# Variants of a minibinder against Campylobacter acyl carrier protein

The binder covers a largely hydrophobic surface of Campylobacter acyl carrier protein, formed by helices and the loops between them. Isoleucine, leucine and phenylalanine side chains make up much of this patch, alongside some polar and acidic residues. All structures and binding effects described here are computed rather than measured, and however plausible, they remain predictions.

Target sequence: MKEVKQFFEKIGRSDIDETVDNLIEGGVLDSIEIMNLIQEIEAYYEFLINFDYITPENFRNFQTINIMLKNIKENN

Starting minibinder, 83 residues: SLAEARRVADDIDEDLDNIERLLERLEAGEDEEELRFQIRALIGRVGTFADRLGRSEAAADFRGARERQAERNRALAERFAAQ

The two are predicted to dock like this:
């Protein structure tokens, strides 16, 4: 959870925290912000997110992002 | 290093292959929000990787690959924009 917050801070969205839902389908993040978020995550962990993980459901909120990252780390 | 640049170049090619496969599904009449989300993300990542490769000390060693990759990315992005 703390790591996910820092990614949003790095892309200039400190206003988004663990209480915000529907980040993709709700239009909270635009296409550029989503790309920047993915890049910050990949740079921090030094891995690539397989495109199969890049789905609106996995990027729905802080909890789903954190679960996605845990699954990626366990499968690497 | 040359090894790192080669890995980046390989990552670009893999992303371009996946963009094309996803785009073919979209062009076949599948109107899925997931396909568009994935294609946009991969196009963006290709751009980032291409910039990294072009700024590397090994960039000259990959001139041919970089030119082919840029042409392919442009063509795929144009096909996507037409959807």
């Amino acid at each position: 959870m703390k790591e996910v917050k820092q990614f949003f801070e790095k892309i200039g969205r400190s206003d988004i925290d663990e209480t915000v839902d529907n980040l993709i389908e709700g239009g909270v993040l635009d296409s550029i912000e989503i790309m920047n978020l993915i890049q910050e995550i990949e740079a921090y962990y030094e891995f690539l997110i397989n495109f199969d993980y890049i789905t609106p459901e996995n990027f729905r909120n802080f909890q789903t992002i954190n679960i996605m990252l845990k699954n990626i780390k366990e499968n690497n | 290093s040359l090894a790192e640049a080669r890995r980046v170049a390989d990552d670009i090619d893999e992303d371009l292959d996946n963009i094309e496969r996803l785009l073919e599904r979209l062009e076949a009449g599948e109107d899925e929000e997931e396909l568009r989300f994935q294609i946009r993300a991969l196009i963006g990542r290709v751009g980032t990787f291409a910039d990294r490769l072009g700024r590397s000390e090994a960039a000259a060693d990959f001139r041919g690959a970089r030119e082919r990759q840029a042409e392919r990315n442009r063509a795929l992005a144009e096909r996507f924009a037409a959807q």

The binder meets the target mainly through helix 2, with contacts running from Glu34 to Phe49. From binder helix 1, Asp11 rests against target Leu48, while Asn18 and Leu22 lie against target Phe51. Each variant is made from and compared with the template, meaning the best design up to that point.

## R40Y

Incorporating R40Y is predicted to reduce affinity sharply. Binder Arg40, on helix 2, only grazes target Ser31, and with tyrosine in its place the binder cannot be placed reliably on the target. So light a contact does not explain so large a loss. The starting design remains the template.

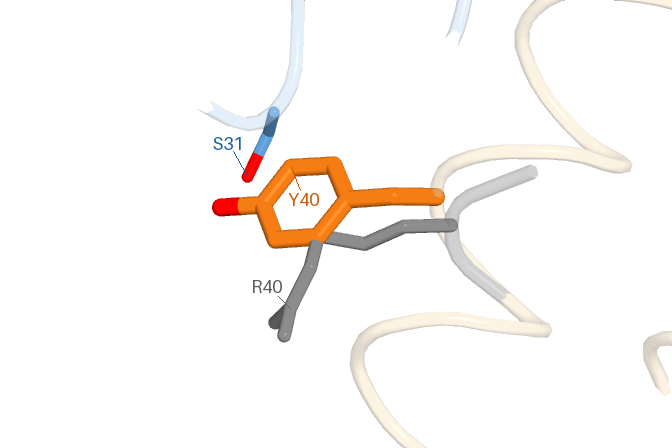
R40Y near target Ser31, with the old side chain in gray, the new one in orange and the target in blue. These views use one predicted model apiece and draw its polar contacts as dashes; the text goes by what most predictions agree on, which may be fewer bonds.

## G44L

Applied to the template, G44L disfavors predicted binding. Binder Gly44, on helix 2, makes marginal contact with target Met35 and Gln39. Leucine settles against target Ser31 and Met35, and binder Arg45 also gains contact with that methionine, but binder Ala41 loses its packing against target Ile54. The added bulk may shift the helix away from that isoleucine. Glycine is kept.

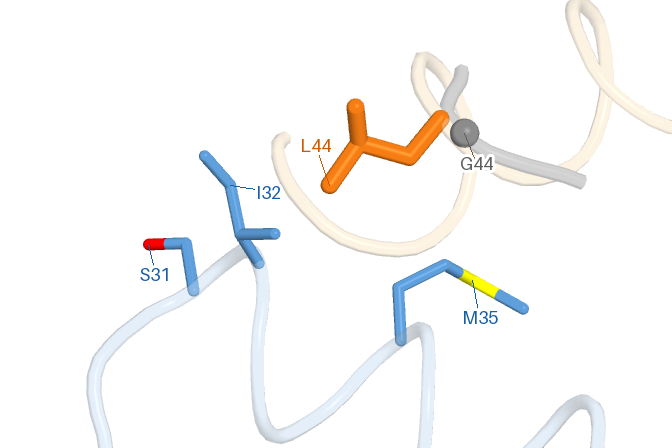
G44L with target Ser31, Ile32 and Met35.

## Q38R

The predicted effect of Q38R on binding is strongly unfavorable. Binder Gln38, on helix 2, forms a hydrogen bond to the backbone of target Phe51, whereas the arginine variant yields no dependable complex. A backbone partner has little freedom to adjust, so the longer, charged side chain may be unable to reproduce that geometry. The mutation is dropped.

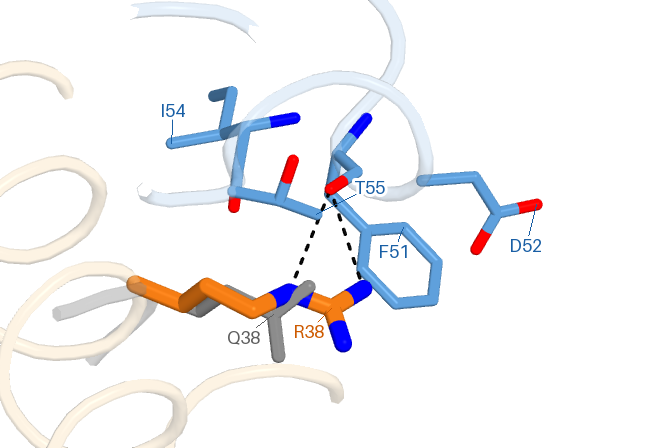
Q38R with target Phe51, Asp52, Ile54 and Thr55.

## R45V

According to the model, R45V likely diminishes binding by a wide margin. Binder Arg45, on helix 2, forms a salt bridge with target Glu42, lies against target Leu48 and hydrogen-bonds to the backbone of target Ile49. No clear binding mode emerges with valine, plausibly because a short hydrocarbon side chain can supply neither polar interaction. Arginine stays.

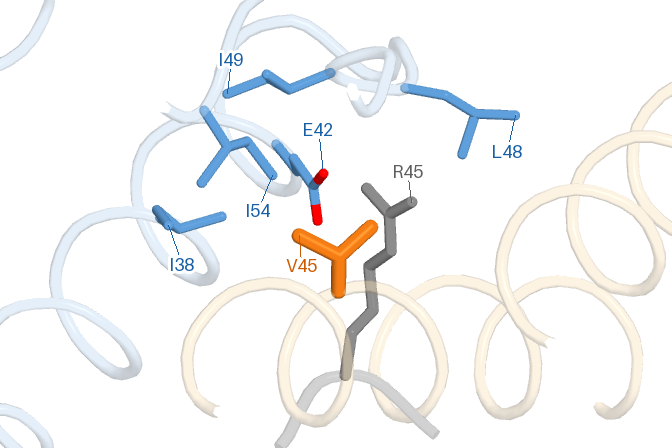
R45V with target Ile38, Glu42, Leu48, Ile49 and Ile54.

## R40V

The R40V variant is predicted to be a far worse binder than the template. Binder Arg40 merely brushes target Ser31, yet replacing it with valine leaves the bound arrangement uncertain. The contacts offer no explanation, although a nonpolar side chain may be poorly suited to the rim of the interface. The template is unchanged.

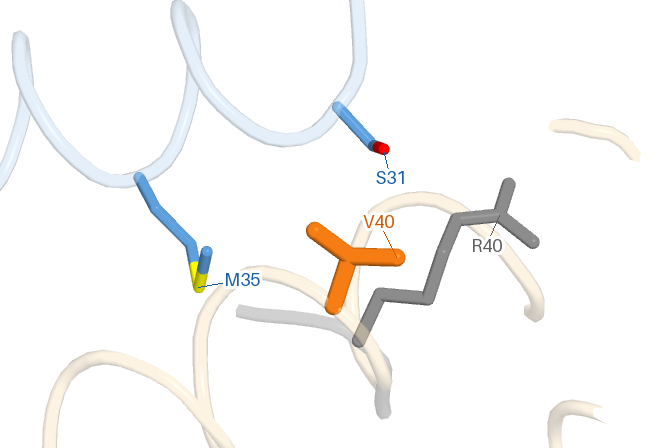
R40V with target Ser31 and Met35.

## F49L

F49L strengthens predicted binding to the target. Binder Phe49, on helix 2, sits against target Leu48, whereas the smaller leucine only just reaches it. Added contact therefore cannot account for the gain. Leucine is a good helix former and may fit more easily while keeping the position hydrophobic, but this is an inference. The F49L variant becomes the template.

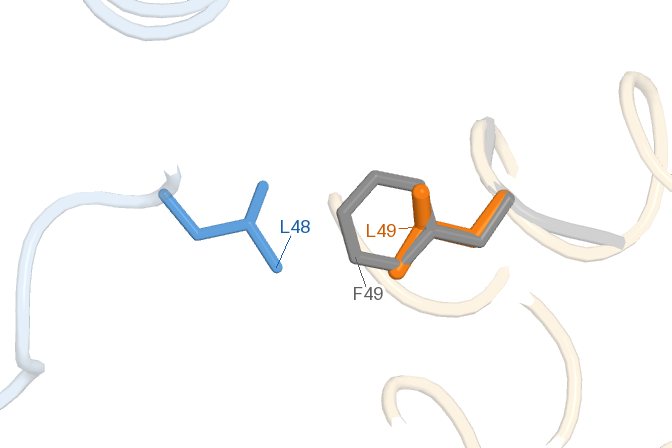
F49L with target Leu48.

## R40N

Incorporating R40N is expected to leave affinity about the same. In the current template, binder Arg40 lightly touches target Ser31 and Met35, and asparagine keeps only the faint contact with the serine. Set beside tyrosine and valine, this suggests that strong polarity matters more here than charge or length, although those variants were made on the earlier template. R40N is not carried forward.

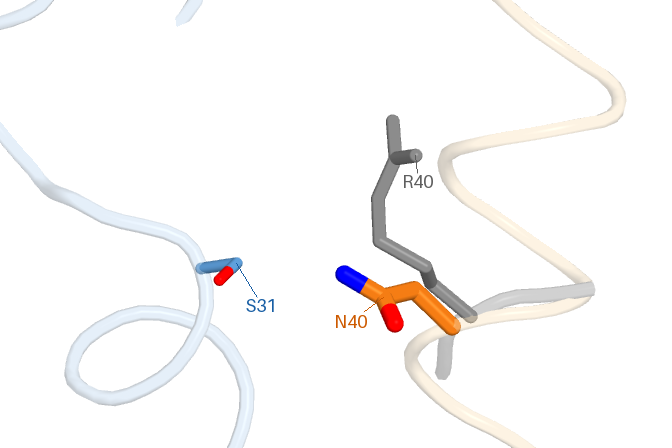
R40N with target Ser31.

## R45W

On the current template, R45W strongly disfavors modelled binding. Binder Arg45 still engages target Glu42, Leu48 and Ile49 before the mutation, and afterward the complex is poorly defined. Tryptophan offers a broad packing surface and a hydrogen-bond donor, but its rigid, neutral ring probably cannot stand in for a flexible cation beside glutamate. The variant is set aside.

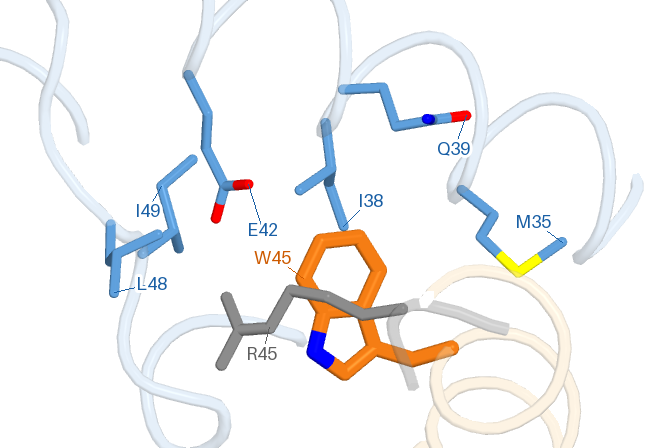
R45W with target Met35, Ile38, Gln39, Glu42, Leu48 and Ile49.

## R45Y

For binding to the target, R45Y is computed to be highly unfavorable. The variant has no trustworthy placement, so its contacts cannot be read. A tyrosine hydroxyl could in principle donate a hydrogen bond, as binder Arg45 does to the backbone of target Ile49, but it cannot replace the salt bridge to target Glu42, which may account for the loss. Arginine is retained.

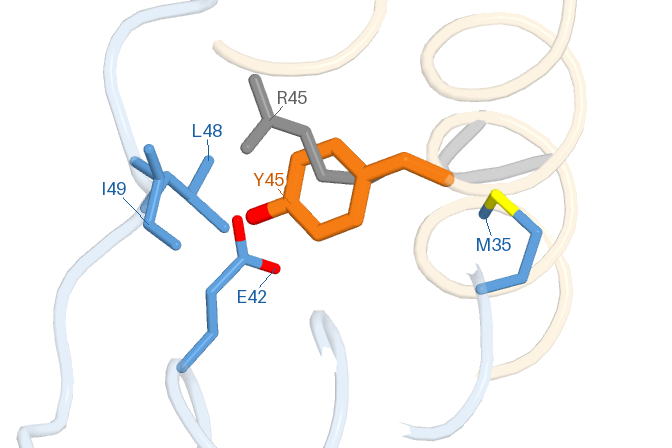
R45Y laid onto the earlier design's pose, with target Met35, Glu42, Leu48 and Ile49.

## R45M

The model indicates that R45M likely diminishes binding greatly. Methionine resembles the long, flexible stem of binder Arg45 and might be expected to preserve packing against target Leu48, yet no reliable complex results. This suggests that the charged tip, which engages target Glu42 and the Ile49 backbone, is needed as well. The template stays as it is.

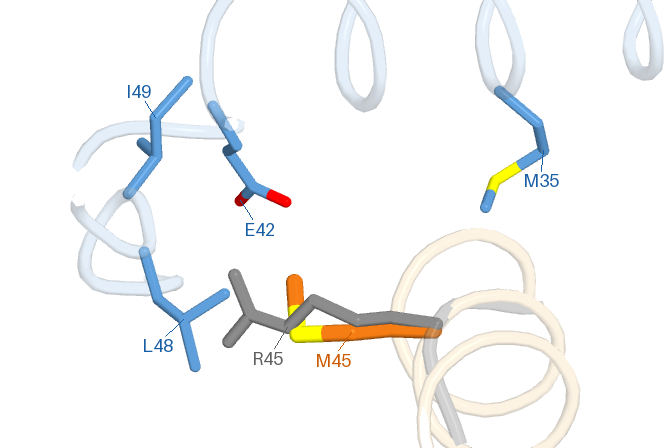
R45M superimposed on the earlier design's pose, with target Met35, Glu42, Leu48 and Ile49.

## E34F

The E34F variant is modelled as a much poorer binder than the template. Binder Glu34, early in helix 2, rests on target Thr55 and Pro56 and lies close to the like charge of target Glu57. Phenylalanine removes the binder's charge here, but the variant's position on the target becomes uncertain. A large ring may crowd this spot enough to outweigh any electrostatic relief. The mutation is not kept.

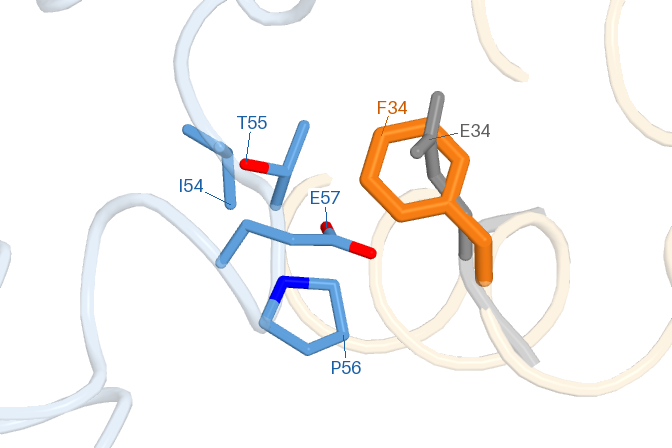
E34F laid onto the earlier design's pose, with target Ile54, Thr55, Pro56 and Glu57.

## Q38V

Q38V greatly weakens predicted binding to the target. In the template, binder Gln38 both contacts target Phe51 and hydrogen-bonds to its backbone. Valine packs against target Phe51 and Ile54, but the hydrogen bond is gone. Together with Q38R, this suggests that the site needs a polar group at the reach of glutamine, and that hydrophobic contact does not compensate for its absence. Glutamine stays.

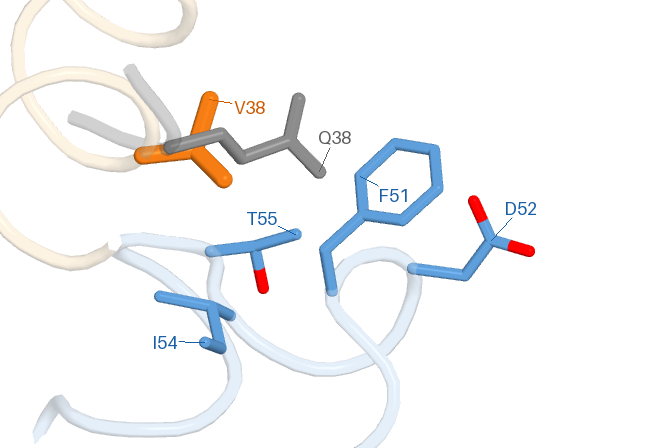
Q38V with target Phe51, Asp52, Ile54 and Thr55.

## L42F

Incorporating L42F is predicted to reduce affinity severely. Binder Leu42, on helix 2, lies against target Phe51, and the phenylalanine variant gives no convincing bound structure. Aromatic rings often pair well, but binder Asn18 and Leu22 also flank that target residue, so there may be no room for a larger, flatter side chain. Leucine is kept.

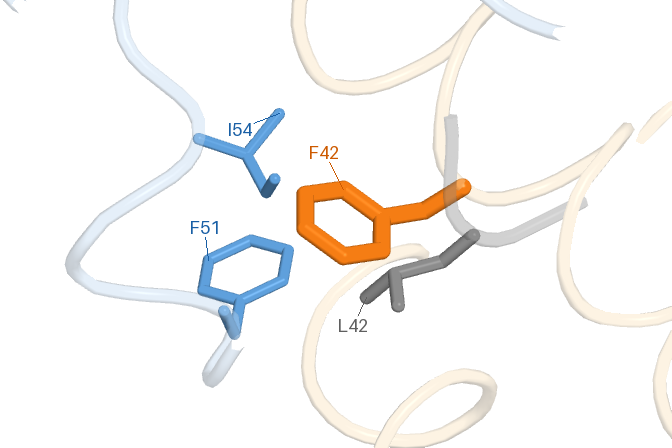
L42F with target Phe51 and Ile54.

## F37Y

Applied to the template, F37Y heavily disfavors computed binding. Binder Phe37, on helix 2, nestles among target Ile24, Ile34, Ile54, Thr55, Pro56 and Phe59. Tyrosine adds only a hydroxyl, yet the binder no longer has a well-defined placement. In this mostly nonpolar pocket, the hydroxyl probably either clashes or sheds its water without finding a hydrogen-bond partner. Phenylalanine remains.

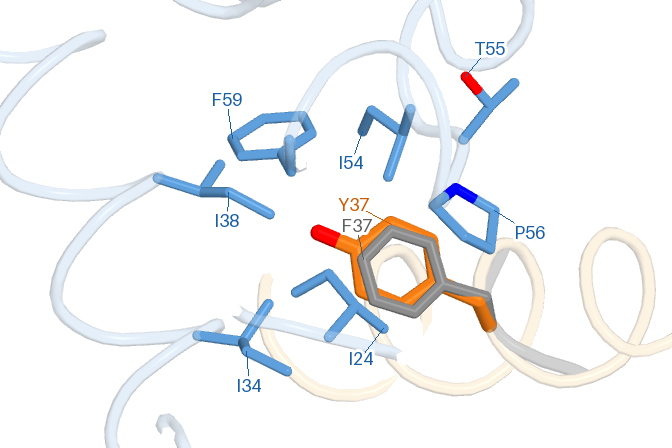
F37Y superimposed on the earlier design's pose, with target Ile24, Ile34, Ile38, Ile54, Thr55, Pro56 and Phe59.

## E34V

The predicted effect of E34V on binding is favorable. Valine touches target Thr55 and Pro56 more lightly than binder Glu34 does, and it removes the negative charge near target Glu57. Binder Gln38 also gains a hydrogen bond to the backbone of target Ile54. Since phenylalanine removes the same charge and fares badly, the benefit plausibly depends on relieving repulsion with a compact side chain. E34V joins F49L in the template.

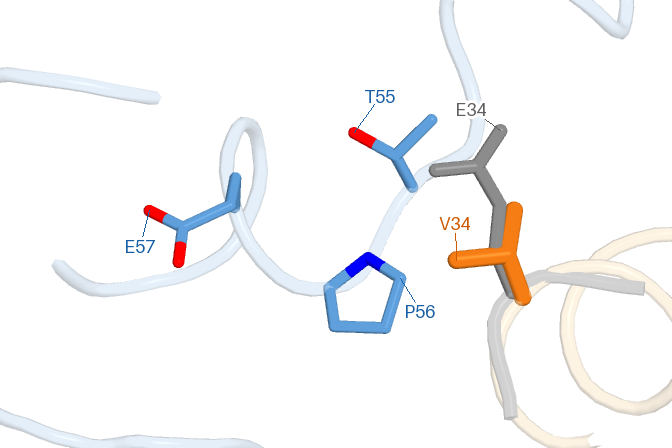
E34V with target Thr55, Pro56 and Glu57.

## R45M on the E34V/F49L template

From what the model says, R45M likely diminishes binding sharply on this template too. Binder Arg45 still pairs with target Glu42, contacts target Leu48 and bonds to the backbone of target Ile49, while methionine again leaves the complex unresolved. The gain from E34V apparently cannot offset the loss of the polar interactions. The mutation is discarded.

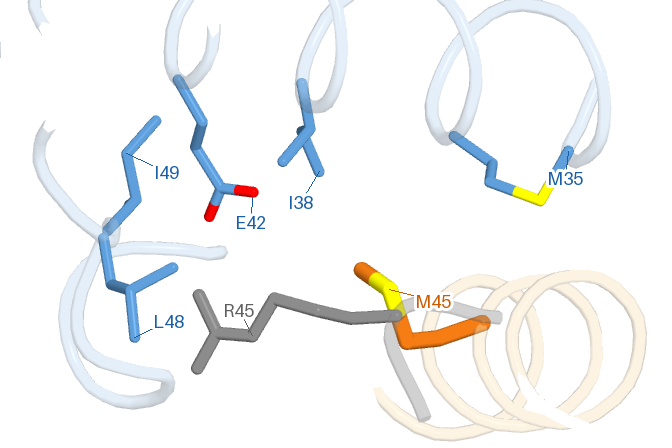
R45M with target Met35, Ile38, Glu42, Leu48 and Ile49.

## The final design

The best design overall is E34V/F49L. It is predicted to bind far better than the starting design, and its interface is modelled with confidence.

Final sequence: SLAEARRVADDIDEDLDNIERLLERLEAGEDEEVLRFQIRALIGRVGTLADRLGRSEAAADFRGARERQAERNRALAERFAAQ

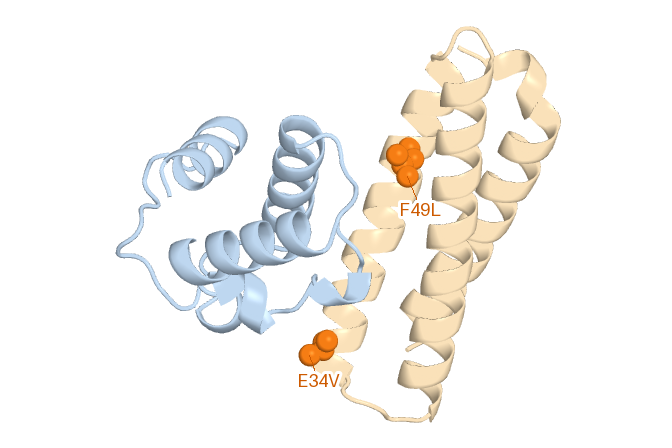
The whole final complex, with the target in pale blue, the binder in pale orange and the side chains changed by E34V/F49L as orange spheres.

## What this target wants from a binder

The predictions favor an interface carried by binder helix 2. Phe37 fills the target's hydrophobic pocket with a nonpolar ring, Gln38 offers an amide to the backbone of target Phe51 and Ile54, and Leu42 sets an aliphatic side chain against target Phe51. Binder Arg45 supplies both a positive charge for target Glu42 and a hydrogen bond to the backbone of target Ile49. Binder Ala41 and Thr48, with Asp11, Asn18 and Leu22 from helix 1, provide the surrounding packing.

Around this core, the predictions favor modest side chains on the binder: a compact, uncharged valine at position 34, glycine over leucine at 44, and leucine over phenylalanine at 49. Position 40 appears to suit a strongly polar residue such as arginine or asparagine. The changes predicted to cost the most affinity are a hydroxyl on the ring at 37, arginine or valine at 38, tyrosine or valine at 40, phenylalanine at 34 or 42, and every uncharged replacement tried for Arg45.